Redesigning a nanobody against an Actinomycetes ATP-binding protein

The target, an ATP-binding protein from Actinomycetes: MTPQAAQAAVDSACRRLRLPTVRAVIDEAVKVAEREQLTSHGFLAELLLAECDDRDRRSTLRRVAAAGFPRQKWLGDFDF

The starting nanobody, numbered sequentially like the target: QVQLVETGGGLVQAGGSLRLSCATSGFPVIFYAMGWYRQAPGKERELVASIAATGSTEYADSVKGRFTISRDNAKNTISLEMNSLKPDDTAVYYCNIISNVRGYGGNWGQGTQVTVSS

Predicted complex (target, then binder):
Amino acid sequence: MTPQAAQAAVDSACRRLRLPTVRAVIDEAVKVAEREQLTSHGFLAELLLAECDDRDRRSTLRRVAAAGFPRQKWLGDFDF
Amino acid sequence: QVQLVETGGGLVQAGGSLRLSCATSGFPVIFYAMGWYRQAPGKERELVASIAATGSTEYADSVKGRFTISRDNAKNTISLEMNSLKPDDTAVYYCNIISNVRGYGGNWGQGTQVTVSS
């Protein structure tokens, strides 16, 4: 697979798999991986964890806004 | 070893501006969501601004429109531009990674003091 074909395949796969964070950072991340001499597993792990973090960040902010209170305080309000 | 060094704090009058800088080392910042937190005496540390790896930003309502978070992945730095400062913004400011899954919690820098006088 050529470098151009690999780049296009990653972009297409990220769209299908809904990996917007990986898709946004991949081109710069490859340069960083070379400079920092990341292993293949290390590079893949960093990309996937970046996706996880961004998903969790959005989910956490949404839950706090929807609840209006800290979770433990909200649960205490429901105690019988 | 993950290290976070905050600079740019100081004493400023209300309505003034400051620019904070966070120098990171021990990790390539491009992979990380980052945030600025603050802690006033007797209060809990609170998140005031965040920036995703994508560059998407979020702000606490108390600072929205006045603060701007930015990242420079090539320099491994995160910045906070603070405008229209108020006495209530007085706190020690910290940067850190925002992650539930990476286990980097508890790795805080010394912070940088911001003091806003009336």

All structures and binding outcomes here were computed, and none was measured.

The first step put aspartate in place of the binder's Glu58, a CDR2 residue resting against the target's Leu61. Predicted binding was on par with that of the starting design, which remained the parent sequence. Asp58 kept that contact and formed a salt bridge with the target's Arg57, but the nanobody shifted and CDR1 lost some packing, so gains and losses probably cancelled.

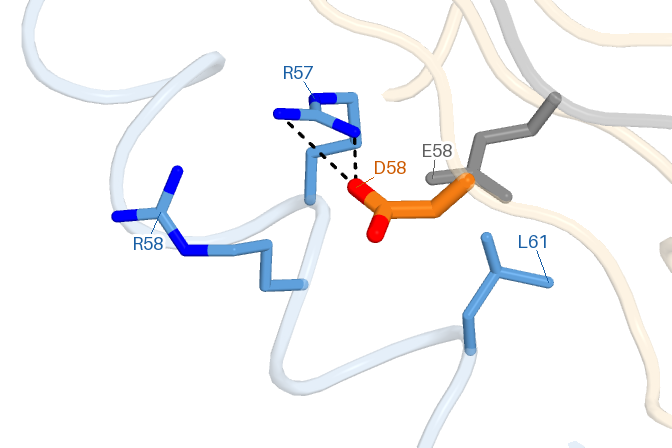
Aspartate in place of Glu58, with the old side chain gray, the new one orange, and the target's Arg57, Arg58 and Leu61 blue. These views use one predicted model apiece and draw its polar contacts as dashes; only those that persist from model to model count as bonds in the text.

Next came valine in place of Ile30 in CDR1, which lay against the target's helical Val25, Glu28, Ala29 and Val32. Predicted affinity improved, and this became the parent sequence. Valine kept all but Val25, and the framework's Asn73 gained a hydrogen bond to the target's Glu28, though some contact with its Asp53 and Asp54 was lost. The smaller side chain may have let the framework settle against the helix.

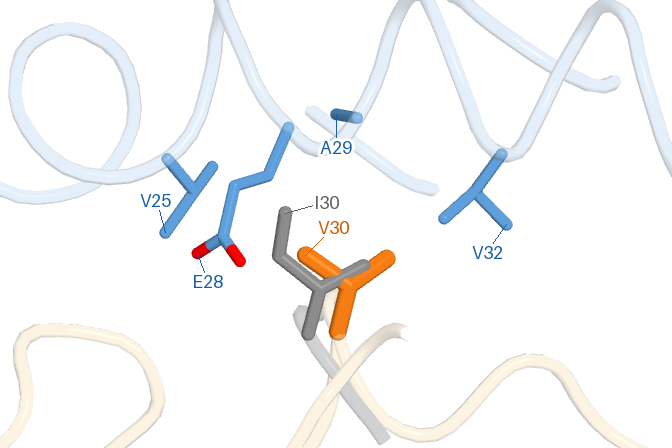
Valine in place of Ile30, with the target's Val25, Glu28, Ala29 and Val32.

In CDR3, isoleucine in place of Val101, which leaned on the target's Asp53, was paired with aspartate in place of Gly106, which had no steady contact. Modelled binding was worse than the parent's. Ile101 only grazed the target and Asp106 stayed clear of it. Looser packing or lost glycine flexibility could each have been responsible.

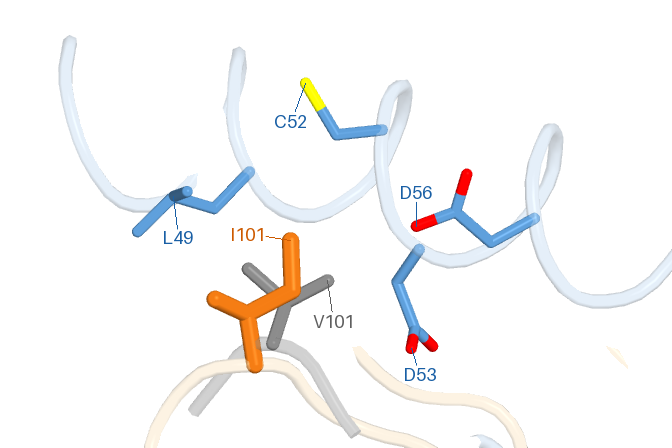
Isoleucine in place of Val101, with the target's Leu49, Cys52, Asp53 and Asp56.

The following step put tyrosine in place of Phe31, a CDR1 ring nestled among the target's Ala29, Leu38, Phe43, Glu46 and Leu47, and threonine in place of Ser50 in CDR2, which brushed its Arg57 and Trp74. The variant was predicted to bind more weakly. In a shifted pose, Tyr31 hydrogen-bonded to the Ala29 backbone but lost Phe43, while Thr50 hydrogen-bonded to Arg57. A hydroxyl may have suited that largely greasy pocket poorly, though neither swap was tried alone.

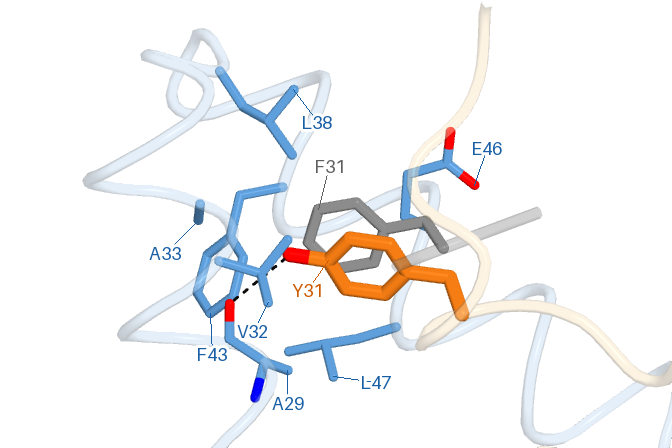
Tyrosine in place of Phe31, with target residues including Ala29, Leu38, Phe43 and Leu47.

Arginine then went in place of the binder's Ser56, which sat in CDR2 just within reach of the target's Arg57. Computed affinity held steady, and the parent was kept. Arg56 made a salt bridge with the target's Asp54, perhaps offset by the binder's Glu44 drawing near the target's like-charged Asp77.

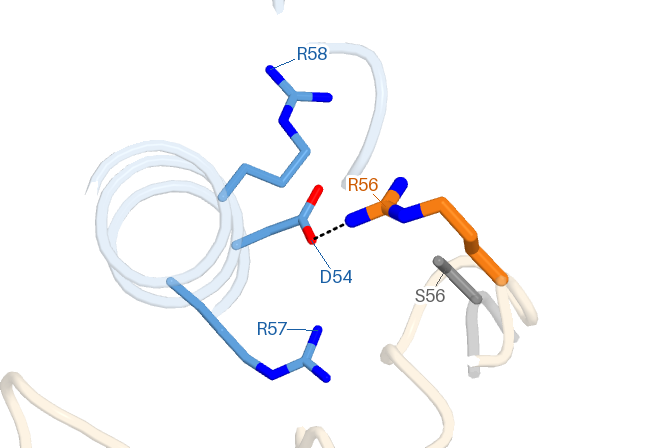
Arginine in place of Ser56, with the target's Asp54, Arg57 and Arg58.

Two CDR1 swaps came together: valine in place of the pocket-filling Phe31, and phenylalanine in place of Tyr32, which hydrogen-bonded to the target's Glu46. Predicted binding was far worse than the parent's. The complex could not be modelled with confidence, so no new contacts could be assigned. Valine was plausibly too small for the pocket, although the loss of the neighbouring hydroxyl may also have counted.

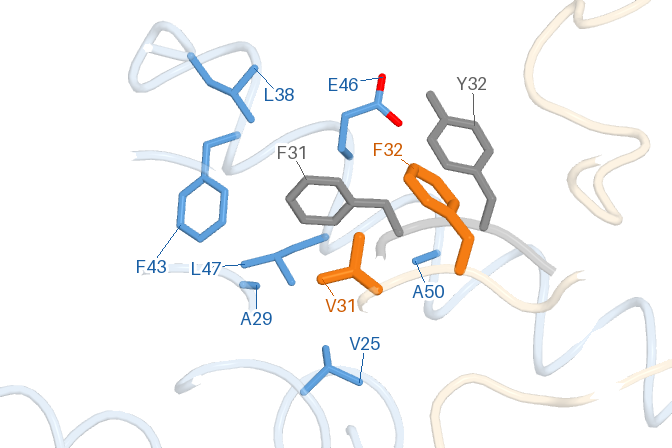
Valine in place of Phe31 and phenylalanine in place of Tyr32, with target residues including Leu38, Phe43, Glu46 and Leu47.

Aspartate went in place of both Ser50 and Ser56 in CDR2, each in only glancing contact with the target's Arg57. Binding was predicted to be stronger, and both swaps were carried forward. The nanobody repositioned, and Asp50 formed salt bridges with the target's Arg57 and Arg71, while the binder's Asp56 stayed peripheral. Charge pairing at position 50 seemed the likelier cause, though it was not isolated.

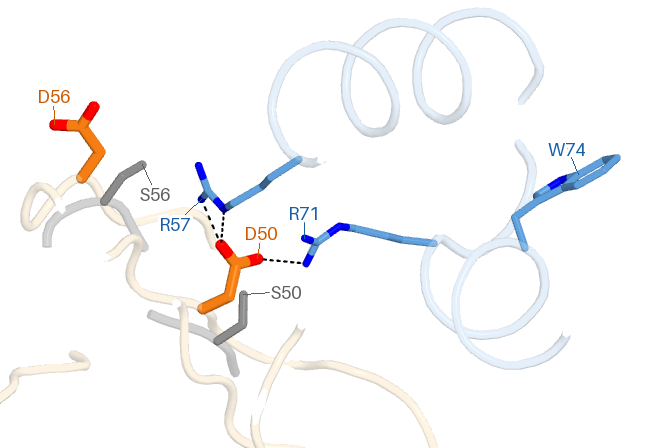
Aspartate in place of Ser50 and Ser56, with the target's Arg57, Arg71 and Trp74.

Phenylalanine in place of Tyr32, the partner of the target's Glu46, was next combined with valine in place of Ile98, a CDR3 residue skimming its Asp53 and Leu75. Predicted affinity stayed about level, and the parent stood. Phe32 lost the hydrogen bond and Val98 had no steady contact. The hydroxyl thus looked dispensable, pointing to Val31 as the likelier cause of the earlier collapse.

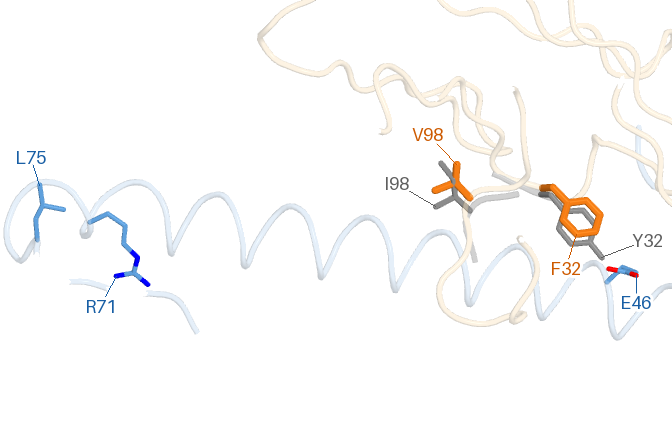
Valine in place of Ile98 and phenylalanine in place of Tyr32, with the target's Glu46, Arg71 and Leu75.

Glutamine went in place of Arg102, the CDR3 residue that salt-bridged the target's Glu46 and Asp53, lay along its Leu49 and hydrogen-bonded to the helix backbone there. Modelled binding was far worse than the parent's. The pose moved, and Gln102 made only faint contact with Glu46 and Leu49. A shorter, neutral side chain apparently could not substitute for a positive charge spanning two carboxylates.

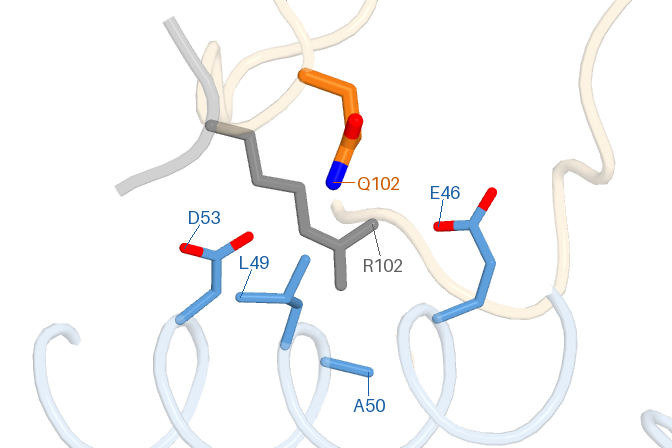
Glutamine in place of Arg102, with the target's Glu46, Leu49, Ala50 and Asp53.

Another step put asparagine in place of the binder's Tyr32, hydrogen-bonded to the target's Glu46, and aspartate in place of Glu58, which rested on the target's Leu61. The expected binding was weaker. Both contacts went, leaving Asn32 grazing the target's Asp53 and Asp58 its Arg57. Since Asp58 and Phe32 had each been tolerated before, losing the aromatic ring may have mattered, though the parent had changed since Asp58 was first tried.

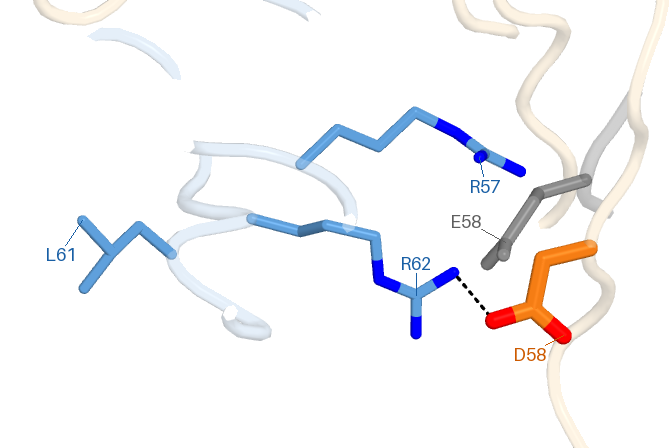
Aspartate in place of Glu58, with the target's Arg57, Leu61 and Arg62.

Phenylalanine in place of Tyr32 was then paired with leucine in place of Arg102, changing two binder residues that engaged the target's Glu46. Predicted affinity fell sharply. In an altered pose, Leu102 packed against the target's Leu49 and Leu75 without any salt bridge, and Phe32 made only light contact. Given the glutamine result and the earlier tolerance of Phe32, the missing arginine was the probable cause.

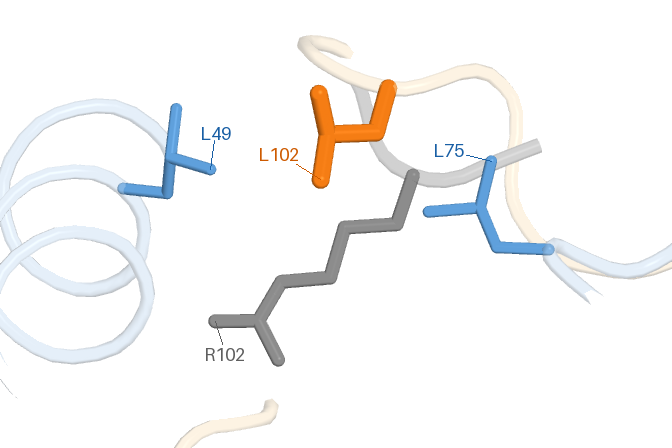
Leucine in place of Arg102, with the target's Leu49 and Leu75 and the old binder laid onto the new pose.

Next, glutamate went in place of the binder's Asp56, on the fringe of the target's Arg57, and aspartate in place of Ser99 in CDR3, which hydrogen-bonded to the target's Asp53. Computed binding was far worse than the parent's. Glu56 remained marginal, whereas Asp99 set a negative charge beside Asp53. Trading a hydrogen bond for repulsion probably explained much of the drop.

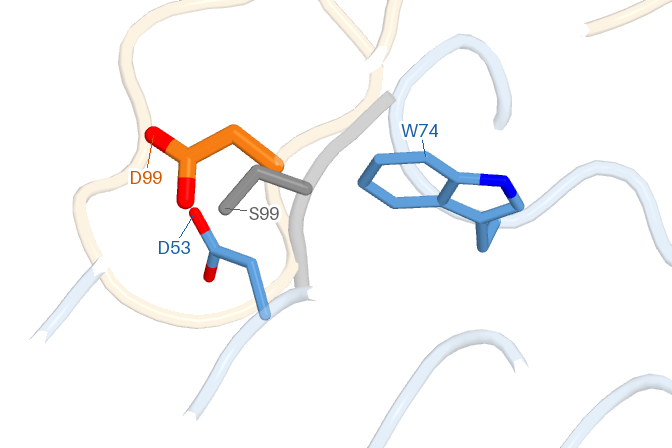
Aspartate in place of Ser99, with the target's Asp53 and Trp74.

Leucine went in place of Pro28 in CDR1, which by then only brushed the target's Val32. The variant was predicted to bind more strongly and became the parent. Leu28 reached across the target's Val32, Glu36 and Leu38, probably covering nonpolar surface that proline left exposed. The binder's Val101 also gained contacts, while Tyr32 lost its hydrogen bond.

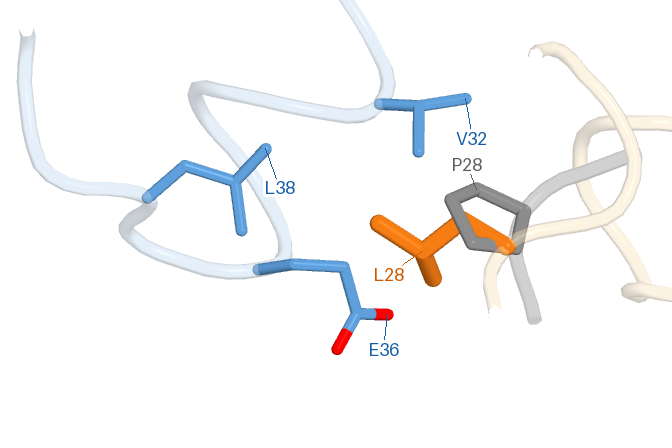
Leucine in place of Pro28, with the target's Val32, Glu36 and Leu38.

The next step put serine in place of Ala33 in CDR1, at the edge of the target's Arg57, and asparagine in place of Val101, which sat against its Cys52, Asp53 and Asp56. Predicted affinity rose, and both swaps were kept. Asn101 hydrogen-bonded to those two aspartates, while Ser33 touched the target only lightly. A small amide likely suited this acidic patch, though serine may have contributed, and CDR2 also gained packing.

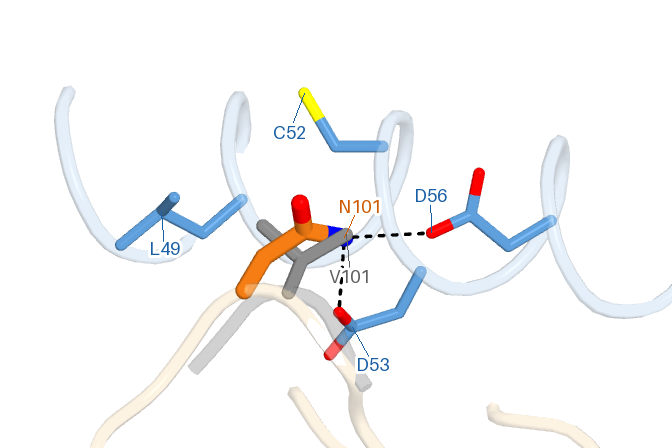
Asparagine in place of Val101, with the target's Leu49, Cys52, Asp53 and Asp56.

In CDR2, tyrosine went in place of Thr54, which rested on the target's Thr21 and Ala24, and leucine in place of Tyr59, whose backbone hydrogen-bonded to the target's Arg71. Modelled binding was worse than the parent's. Tyr54 kept Ala24 and gained a backbone hydrogen bond to the target's Asp54 but lost Thr21, and Leu59 had no steady contact. Either loss might have outweighed the gain.

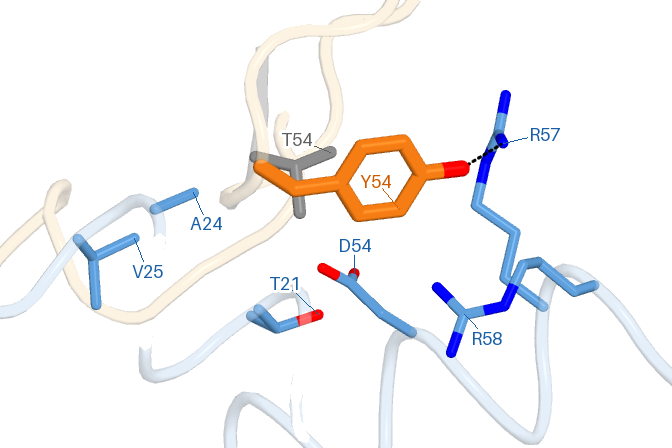
Tyrosine in place of Thr54, with target residues including Thr21, Ala24 and Asp54.

Histidine then went in place of Asn101, the binder's link to the target's Asp53 and Asp56. Binding was predicted to be weaker. His101 packed against both aspartates and Cys52, still hydrogen-bonding to Asp56 and, through backbone, to Asp53. The contacts gave no clear explanation, though the ring may have fitted less well than the compact amide.

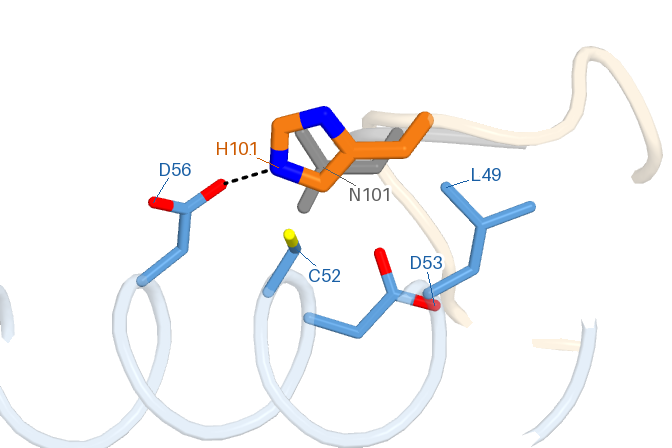
Histidine in place of Asn101, with the target's Leu49, Cys52, Asp53 and Asp56.

Isoleucine went in place of the binder's Ser99, hydrogen-bonded to the target's Asp53. Computed affinity declined. Ile99 packed against the target's Asp53, Asp56, Arg57, Thr60 and Phe80, but the pose shifted and Arg102 lost its hydrogen bond to the target's Leu49 backbone. As with aspartate here, serine's bond was gone, and broader packing apparently did not repay it.

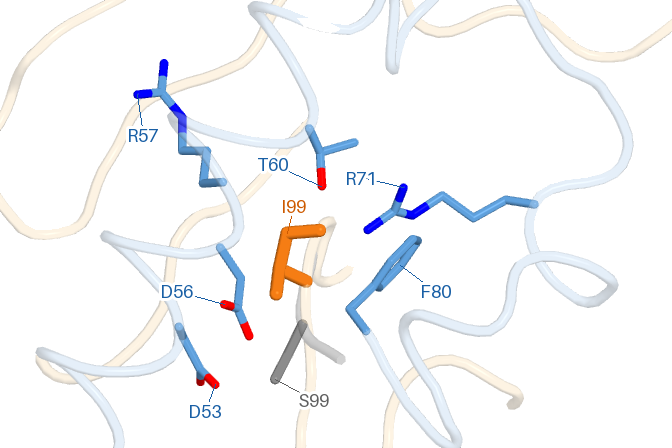
Isoleucine in place of Ser99, with target residues including Asp53, Arg57 and Phe80 and the old binder laid onto the new pose.

Tyrosine went in place of both the binder's Asp56, loosely adjoining the target's Arg57, and Asn101, bonded to the target's Asp53 and Asp56. Predicted binding was worse than the parent's. Tyr56 stayed peripheral. Tyr101 packed more widely but lost the bond to Asp53, and Arg102 again lost its bond to the target's Leu49 backbone. Alongside isoleucine and histidine, this suggested that position 101 disfavored bulk.

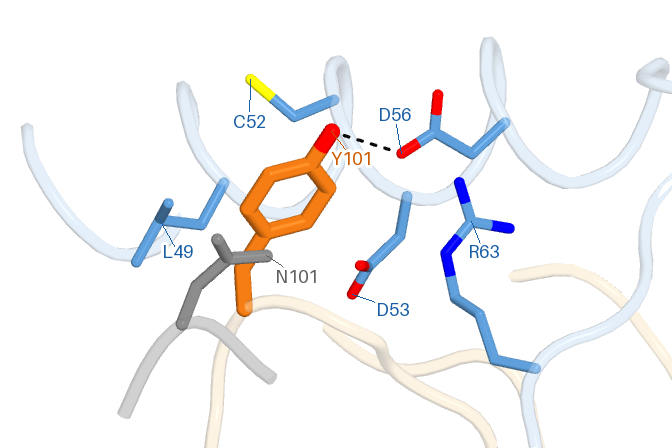
Tyrosine in place of Asn101, with target residues including Leu49, Cys52, Asp53 and Asp56.

Isoleucine in place of the binder's Leu28, which covered the target's Val32, Glu36 and Leu38, was combined with glycine in place of Ala53 in CDR2, which skimmed its Thr21 and Val25. The modelled binding was weaker. Ile28 kept the same partners and Gly53 made little contact, but the binder's Val30 left the target's Val32, and the framework's Ala74 lost a backbone hydrogen bond to the target's Arg35. Different branching or a looser CDR2 may have unsettled this edge.

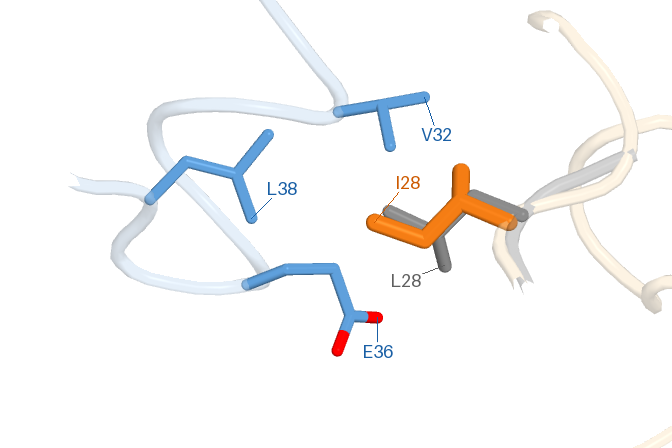
Isoleucine in place of Leu28, with the target's Val32, Glu36 and Leu38.

The best design overall carried Leu28, Val30, Ser33, Asp50, Asp56 and Asn101. It was predicted to bind far better than the starting nanobody, through a confidently modelled interface.

Its sequence: QVQLVETGGGLVQAGGSLRLSCATSGFLVVFYSMGWYRQAPGKERELVADIAATGDTEYADSVKGRFTISRDNAKNTISLEMNSLKPDDTAVYYCNIISNNRGYGGNWGQGTQVTVSS

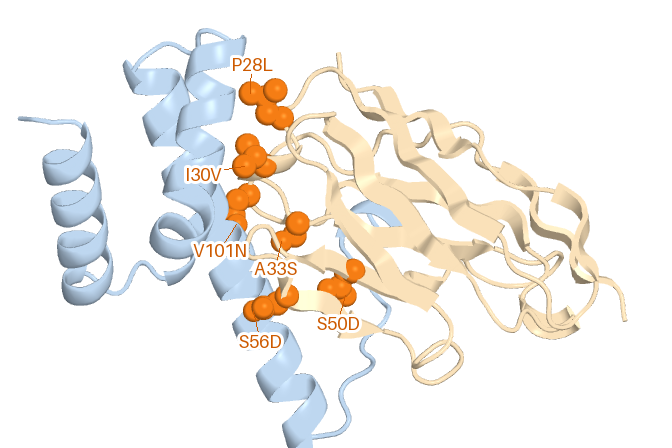
The whole final complex, with the target pale blue, the binder pale orange and the side chains that differ from the start as orange spheres.

For this target, the predictions favor a nonpolar CDR1, with leucine at 28 and valine at 30 around the target's Val32, and phenylalanine at 31 among its Leu38, Phe43 and Leu47. An aromatic ring at 32 appears to matter more than its hydroxyl. Against the acidic helix bearing Glu46, Asp53 and Asp56, they favor arginine at 102 above all, supported by small, neutral hydrogen-bonding residues, serine at 99 and asparagine at 101. In CDR2, they favor aspartate at 50 facing the target's Arg57. They argue against removing the charge at 102, putting an acid at 99, adding bulk at 99 or 101, and shrinking or hydroxylating the ring at 31, although several of these lessons rest on paired swaps.